# Designing a minibinder against AbiF

The target is a truncated form of AbiF, an abortive infection bacteriophage resistance protein from Streptococcus mitis.

Target sequence: MMNTTDENIKVKNISVKYYALAPDKNSSMKEFLEFDKLKKKLARPVKKTGAKVIINESDEAFAKQFLFQTNYYDFSIYRKCLPKREDTTFSFQDCIELYEFNSFLRENLMKFTGKIELLIKSSIIHTLCSNYEGNLQKGECYLDKSIYKNENDYQEFIERIGMRLFELKAKSLPISHHVSNKDCKFPFWVVVPELTFGETTKIIEQLNDKFYSL

Starting binder sequence: MFFRSKYRGVAKSYESALEDQLEKLEEFEKVLNKMKENDEVRSLKKLVKGLKKFVRRFLREIKS

Predicted complex (target, then binder):
Amino acid sequence: MMNTTDENIKVKNISVKYYALAPDKNSSMKEFLEFDKLKKKLARPVKKTGAKVIINESDEAFAKQFLFQTNYYDFSIYRKCLPKREDTTFSFQDCIELYEFNSFLRENLMKFTGKIELLIKSSIIHTLCSNYEGNLQKGECYLDKSIYKNENDYQEFIERIGMRLFELKAKSLPISHHVSNKDCKFPFWVVVPELTFGETTKIIEQLNDKFYSL
Amino acid sequence: MFFRSKYRGVAKSYESALEDQLEKLEEFEKVLNKMKENDEVRSLKKLVKGLKKFVRRFLREIKS
Repeated sequence: MMNTTDENIKVKNISVKYYALAPDKNSSMKEFLEFDKLKKKLARPVKKTGAKVIINESDEAFAKQFLFQTNYYDFSIYRKCLPKREDTTFSFQDCIELYEFNSFLRENLMKFTGKIELLIKSSIIHTLCSNYEGNLQKGECYLDKSIYKNENDYQEFIERIGMRLFELKAKSLPISHHVSNKDCKFPFWVVVPELTFGETTKIIEQLNDKFYSL
Repeated sequence: MFFRSKYRGVAKSYESALEDQLEKLEEFEKVLNKMKENDEVRSLKKLVKGLKKFVRRFLREIKS
């Protein structure tokens, strides 16, 4: 619940904090490089491997557009990732392939654990709601203190959930929906997706073994 | 999984991220071991174990 009483007391001298953005010609900022200079930089042999990246005429238009669209400093590391070999000349396409491989890894590494996290959360939701035999609705099983080992664990968990749901009332469509349309009744399957994995698994540690063997 | 040498440098830049993923998978396994056995939990345990093997092999290839 928002405290809307006495807003005049809350409004006094307001100091504005900001970063004063001003140019500093003496800063150690990296030089902005034109395409021709970037092309020359890519062609320099890497110290450890001797690898050099040559942009031929047929690739030049594509390379120019690609380097315009890409942060060069993020891209330049790929020439250092090229392997040592007898033919030290690599194409711009070889670097593109490494860039694309990095993008693939970056985009996909979190998917493996993220998907499993959702499956574990779903298993927790299903198990608690399905096995609940108390007097509340199955979706409200987490509100029944009898499923917990002790009162303090119950109280701590419920308070944490309550704070999280309040934070989300304007930020999460499912939470906003239940605030506006469901009389602030939050089924467990609406709550759990908004919790971190650690918050969700905390209930497992606190459950009365008799009622909630997950 | 065996990397061709061209990709090893990029893959190595993810060593820390892969170690973080392995740590998460170990945490998932710990939680699953506390849960009562049923078909769903057993399937998740197998999935986590398989992904742990994959990530460990990937890391081994990076470090060799």

Every structure and effect described here comes from computational prediction rather than measurement.

## Design 1: F28L

When introduced into this binder, F28L is predicted to impair binding severely. In the starting sequence, Phe28 on the first helix rests against the target's Thr113, Ile116, Glu117, Ile120 and Phe197. With leucine, the binder cannot be placed reliably, suggesting that this largely hydrophobic patch needs the broad aromatic ring. The starting binder remains the parent sequence.

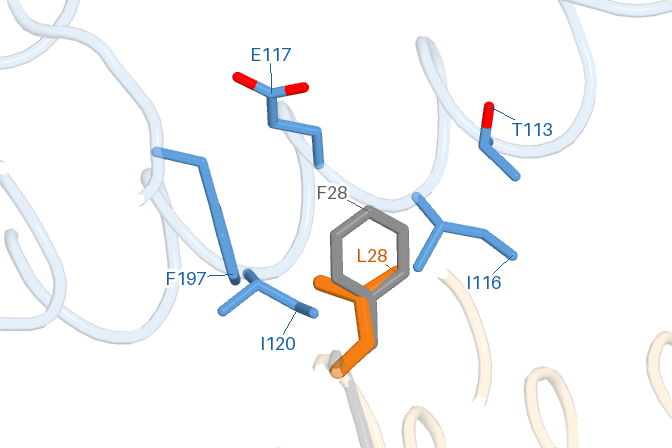
F28L overlaid on the earlier pose, with the old side chain gray, the new one orange, and target Thr113, Ile116, Glu117, Ile120 and Phe197 blue. Throughout, dashed lines are the polar contacts of just the one model drawn; a bond that most other predictions lack is treated as absent in the text.

## Design 2: F58H

When F58H is introduced, the modelled complex is weaker. Phe58, on the binder's second helix, touches target Leu105, while the variant has no dependable pose. Histidine keeps a ring but is more polar, which may suit these nonpolar surroundings poorly.

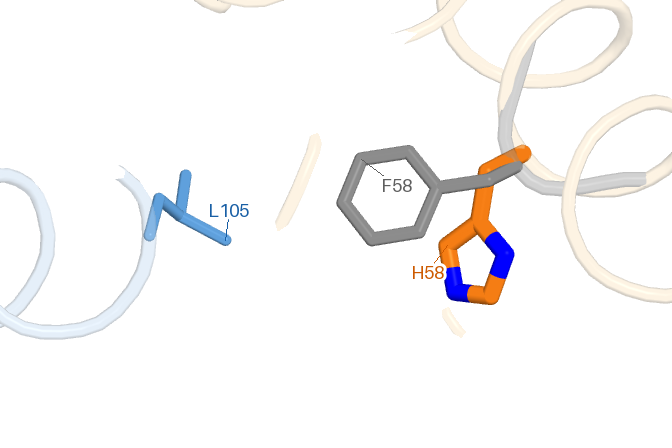
F58H overlaid on the earlier pose, beside target Leu105.

## Design 3: F58L

In the predictions, F58L appears to boost binding. Leucine meets target Phe101 where phenylalanine met Leu105, and binder Gln21 gains contact with target Leu109. Hydrophobic character and fit seem to matter more here than aromaticity. F58L joins the parent sequence.

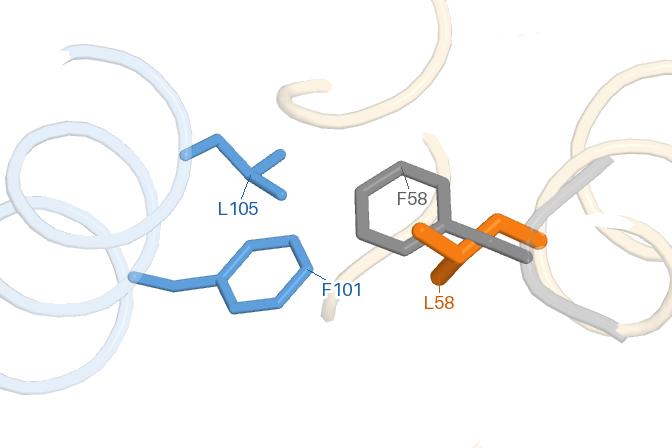
F58L with target Phe101 and Leu105, the old binder overlaid on the new pose.

## Design 4: S5I

Against the parent sequence, S5I is predicted to bind more weakly. Ser5, early in the first helix, grazes target Pro83, whereas isoleucine finds no lasting partner. The binder shifts, making some new contacts but losing the salt bridges from its Lys6 to target Asp94 and Glu97, and the contact from its Tyr7 to target Leu98. These losses may outweigh the gains.

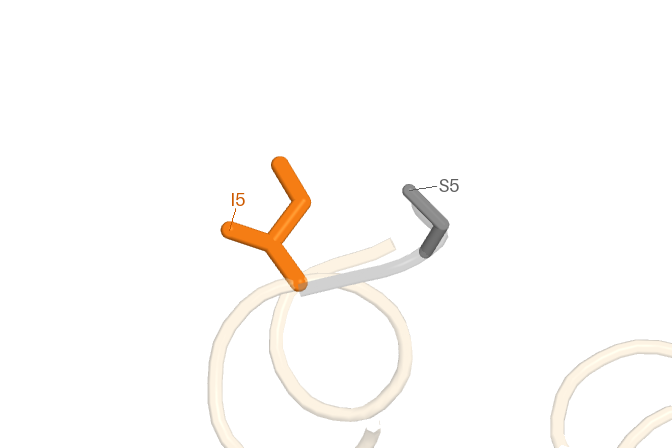
S5I, with the old binder overlaid on the new pose and no target residue near enough to draw.

## Design 5: V10D

Introduce V10D and what you get is a steep decline in predicted binding. Val10 on the first helix nestles among target Tyr78, Cys81, Leu98, Phe101 and Asn102. Aspartate yields no trustworthy pose, probably because burying a charge in this mostly nonpolar pocket strips away its water without compensation.

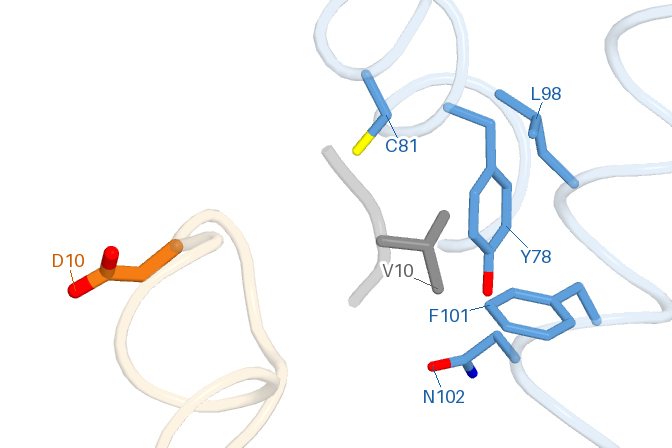
V10D overlaid on the earlier pose, among target Tyr78, Cys81, Leu98, Phe101 and Asn102.

## Design 6: E27Q

In this binder, E27Q is expected to impair binding. Either side chain on the first helix touches target Phe197, but binder Lys34 loses its salt bridge to target Glu205, and binder Tyr14 leaves target Leu109. Glutamate's charge may help position Lys34, though the direct contact offers no explanation.

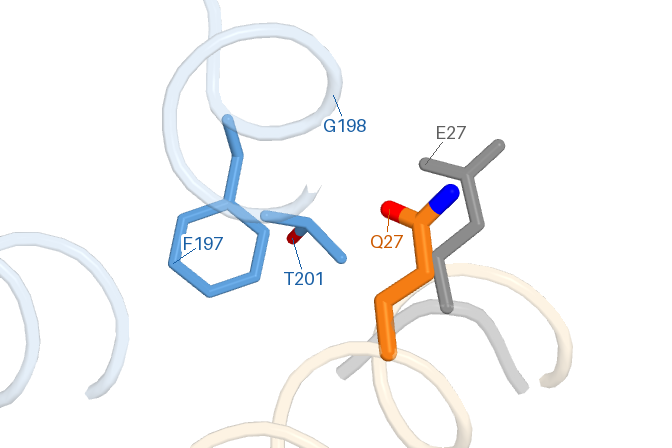
E27Q beside target Phe197, Gly198 and Thr201.

## Design 7: F54N

With F54N, the computed complex is weaker. Phe54 on the second helix leans on target Phe104, while the small, polar asparagine makes no persistent contact. Binder Lys6 also loses its salt bridge to target Asp94, and binder Leu58 parts from target Phe101. A hydrophobic side chain here may steady the wider interface.

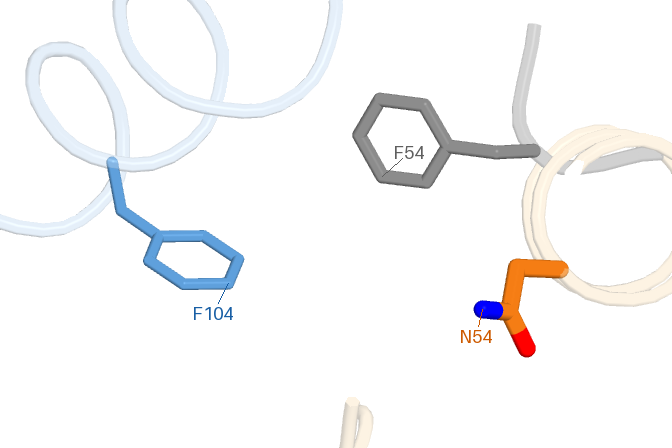
F54N beside target Phe104.

## Design 8: Y7I

As modelled, Y7I appears to compromise binding badly. Tyr7 on the first helix lies against target Leu98 and Phe101, and the variant's placement is uncertain. The shorter, branched isoleucine probably cannot reproduce the ring's reach and flat surface.

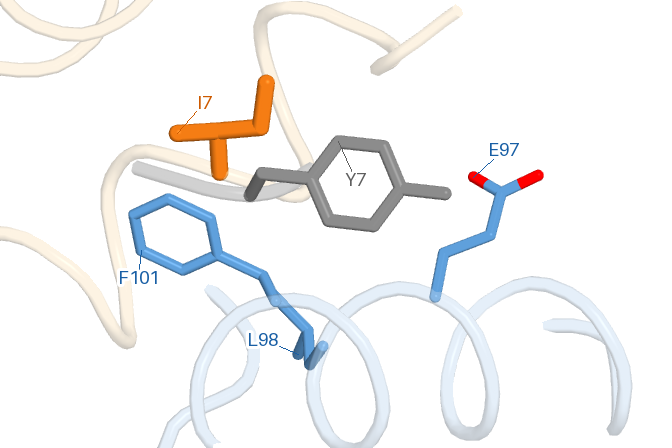
Y7I with target Glu97, Leu98 and Phe101.

## Design 9: K6L

Compared with the parent sequence, K6L gives stronger predicted binding. Lys6 on the first helix touches target Pro83 and forms salt bridges with Asp94 and Glu97. Leucine instead settles against target Phe90, Asp94 and Leu98. Target Glu97 gains a salt bridge from binder Arg4 and a hydrogen bond from binder Tyr7, which leaves target Leu98. The benefit plausibly comes from covering nonpolar surface while neighbours satisfy the acid. K6L is carried forward alongside F58L.

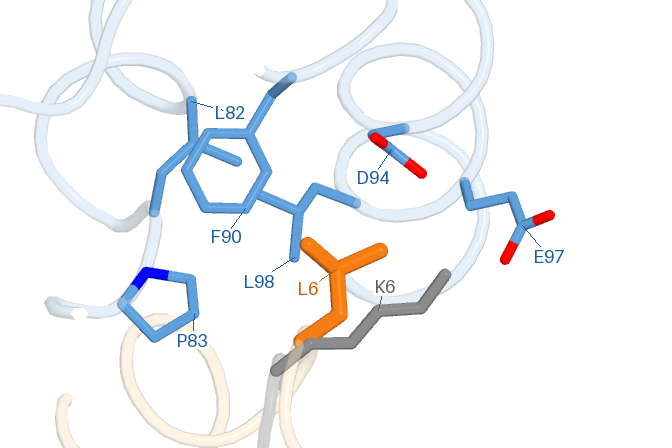
K6L among target Leu82, Pro83, Phe90, Asp94, Glu97 and Leu98.

## Design 10: F28L

When introduced into the updated parent sequence, F28L again greatly impairs predicted binding. This time leucine reaches the same target residues as phenylalanine, although neighbouring binder Glu27 loses target Phe197. Touching the same residues need not mean filling the space between them, and the smaller side chain may leave a gap.

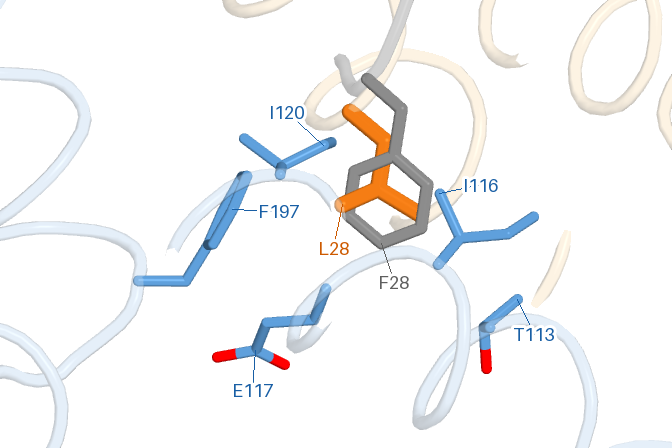
F28L among target Thr113, Ile116, Glu117, Ile120 and Phe197.

## Design 11: K34M

When K34M is introduced, the modelled complex is about as tight as before. Lys34, late in the first helix, forms a salt bridge with target Glu205, while methionine lies against Ile204 and Glu205. The new packing may offset the lost charge pair. The parent sequence keeps lysine.

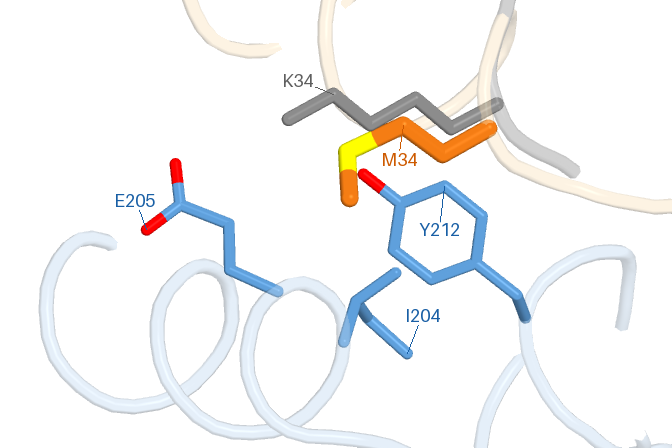
K34M near target Ile204, Glu205 and Tyr212.

## Design 12: K36A

In the predictions, K36A appears to be neutral. Lys36 in the binder's connecting loop only brushes target Leu214. Alanine makes a backbone-to-backbone hydrogen bond with that residue, while binder Tyr7 loses its bond to target Glu97. The lysine side chain seems dispensable, but the substitution is not kept.

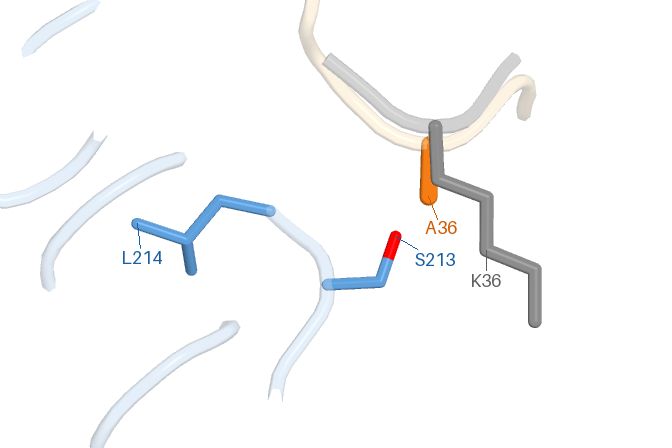
K36A beside target Ser213 and Leu214.

## Design 13: Y7R

Against the parent sequence, Y7R is predicted to bind far more weakly. Both side chains touch target Glu97 and Phe101, and arginine replaces the hydrogen bond to Glu97 with a salt bridge. These contacts alone do not explain the drop. Together with Y7I, it suggests that neither charge pairing nor hydrophobicity can stand in for tyrosine's ring.

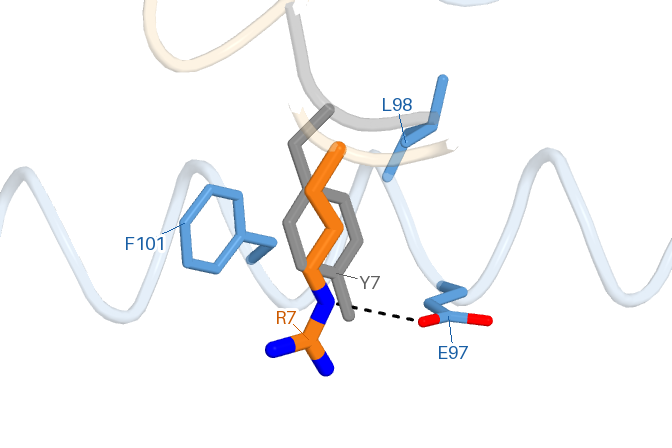
Y7R with target Glu97, Leu98 and Phe101.

## Design 14: L32I

Introduce L32I and computed binding declines. Both isomers reach from the first helix to target Ile120, but binder Met35 loses contact with target Ile124. Isoleucine branches closer to the backbone, which may disturb the helix end and the adjoining loop.

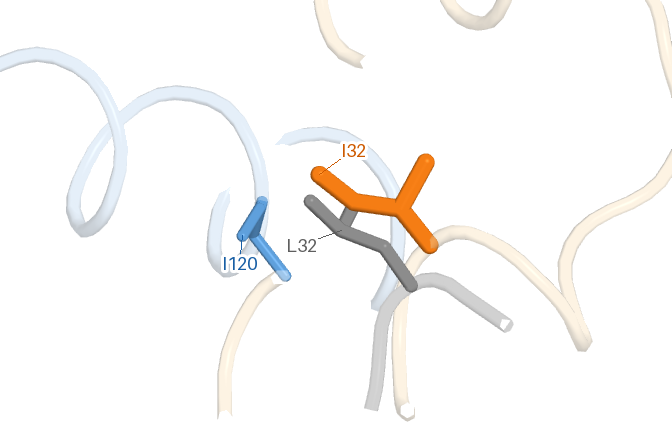
L32I beside target Ile120.

## Design 15: F54L

In this binder, F54L has essentially no predicted effect on binding. Phe54 now rests on target Phe104 and Leu105, whereas leucine only skims Phe104 and Leu109. New contacts elsewhere, including binder Phe3 with target Phe101, may compensate. Taken with F54N, this suggests that the position needs nonpolar bulk more than a ring. Phe54 stays.

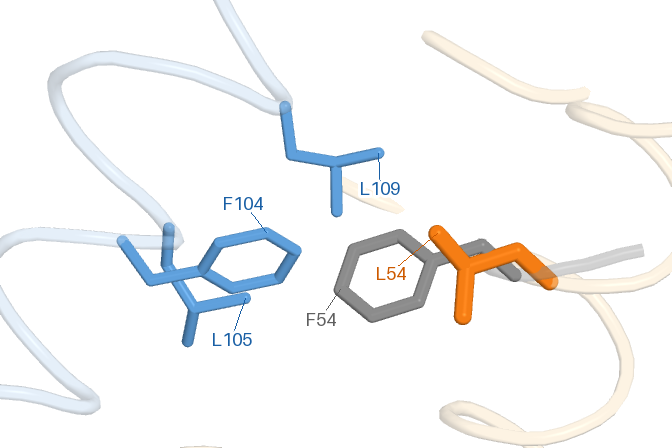
F54L near target Phe104, Leu105 and Leu109.

## Design 16: F28I

When F28I is introduced, the predicted complex is much weaker. Isoleucine keeps contact with target Ile116, Ile120 and Phe197 but misses Thr113 and Glu117, and binder Tyr7, Glu27 and Met35 also lose interactions. Like leucine, it seems too small to cover this patch.

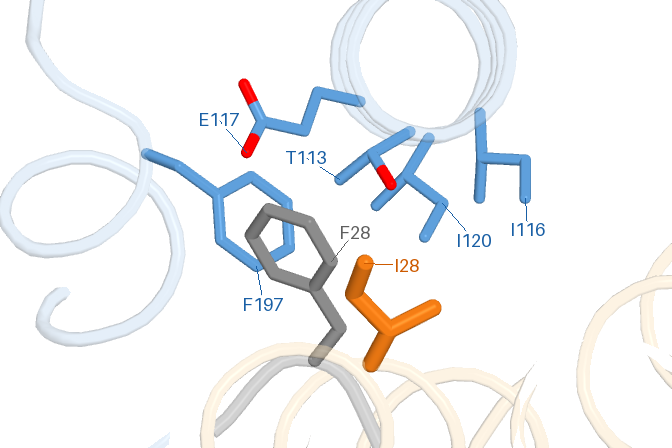
F28I among target Thr113, Ile116, Glu117, Ile120 and Phe197.

## Design 17: L51Q

As modelled, L51Q appears to boost binding. Leu51 on the second helix touches target Phe112. Glutamine preserves that contact and adds a hydrogen bond to target Asn108, probably because it pairs a nonpolar stem with a polar tip. Contacts on the first helix also rearrange: binder Leu25 moves from target Thr113 to Phe112, and binder Gln21 loses its hydrogen bond to Thr113. L51Q is kept.

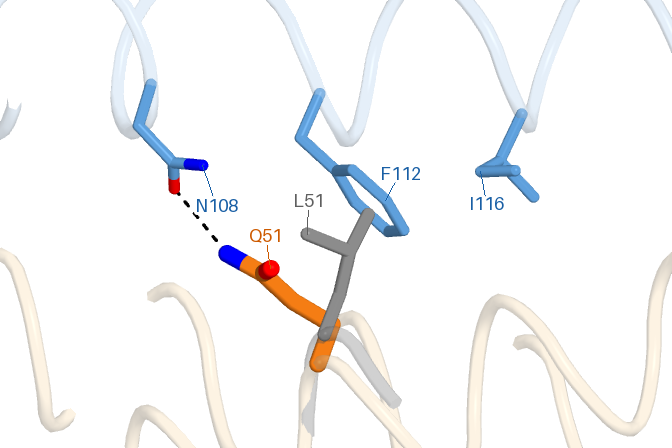
L51Q with target Asn108, Phe112 and Ile116.

## What this target wants from a binder

The best design combines K6L, L51Q and F58L. It is predicted to bind far better than the starting binder, with a confidently modelled interface.

Final binder sequence: MFFRSLYRGVAKSYESALEDQLEKLEEFEKVLNKMKENDEVRSLKKLVKGQKKFVRRLLREIKS

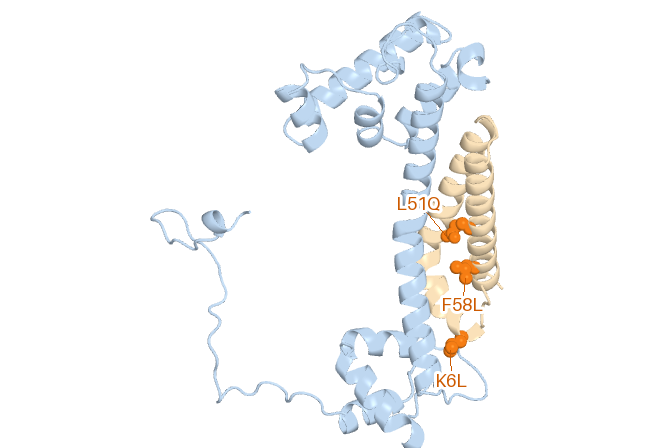
The whole final complex, with the target pale blue, the binder pale orange, and the K6L, L51Q and F58L side chains as orange spheres.

The predictions favor anchors spread along the binder's first helix: aromatic Tyr7 against target Glu97 and Phe101, small nonpolar Val10 in the neighbouring pocket, and aromatic Phe28 on the patch around target Ile116, Ile120 and Phe197. Every substitution tried at these positions carries a large predicted penalty. Binder Tyr14 also lies across the interface, hydrogen bonding to target Asn102, but its importance is untested.

Around the anchors, the predictions favor leucine at binder position 6, facing target Phe90 and Leu98, and glutamine at 51, within reach of target Asn108. Position 54 accepts phenylalanine or leucine. Leucine is preferred at 58, although it has no steady target contact in the final model, so its contribution may be indirect. Positions 34 and 36 tolerate methionine and alanine, respectively.

The predictions argue against replacing the anchor rings, burying a charge at position 10, or placing polar residues such as asparagine at 54 and histidine at 58. They also disfavor isoleucine at 5 and the seemingly conservative E27Q and L32I, each of which disturbs contacts beyond the substituted residue.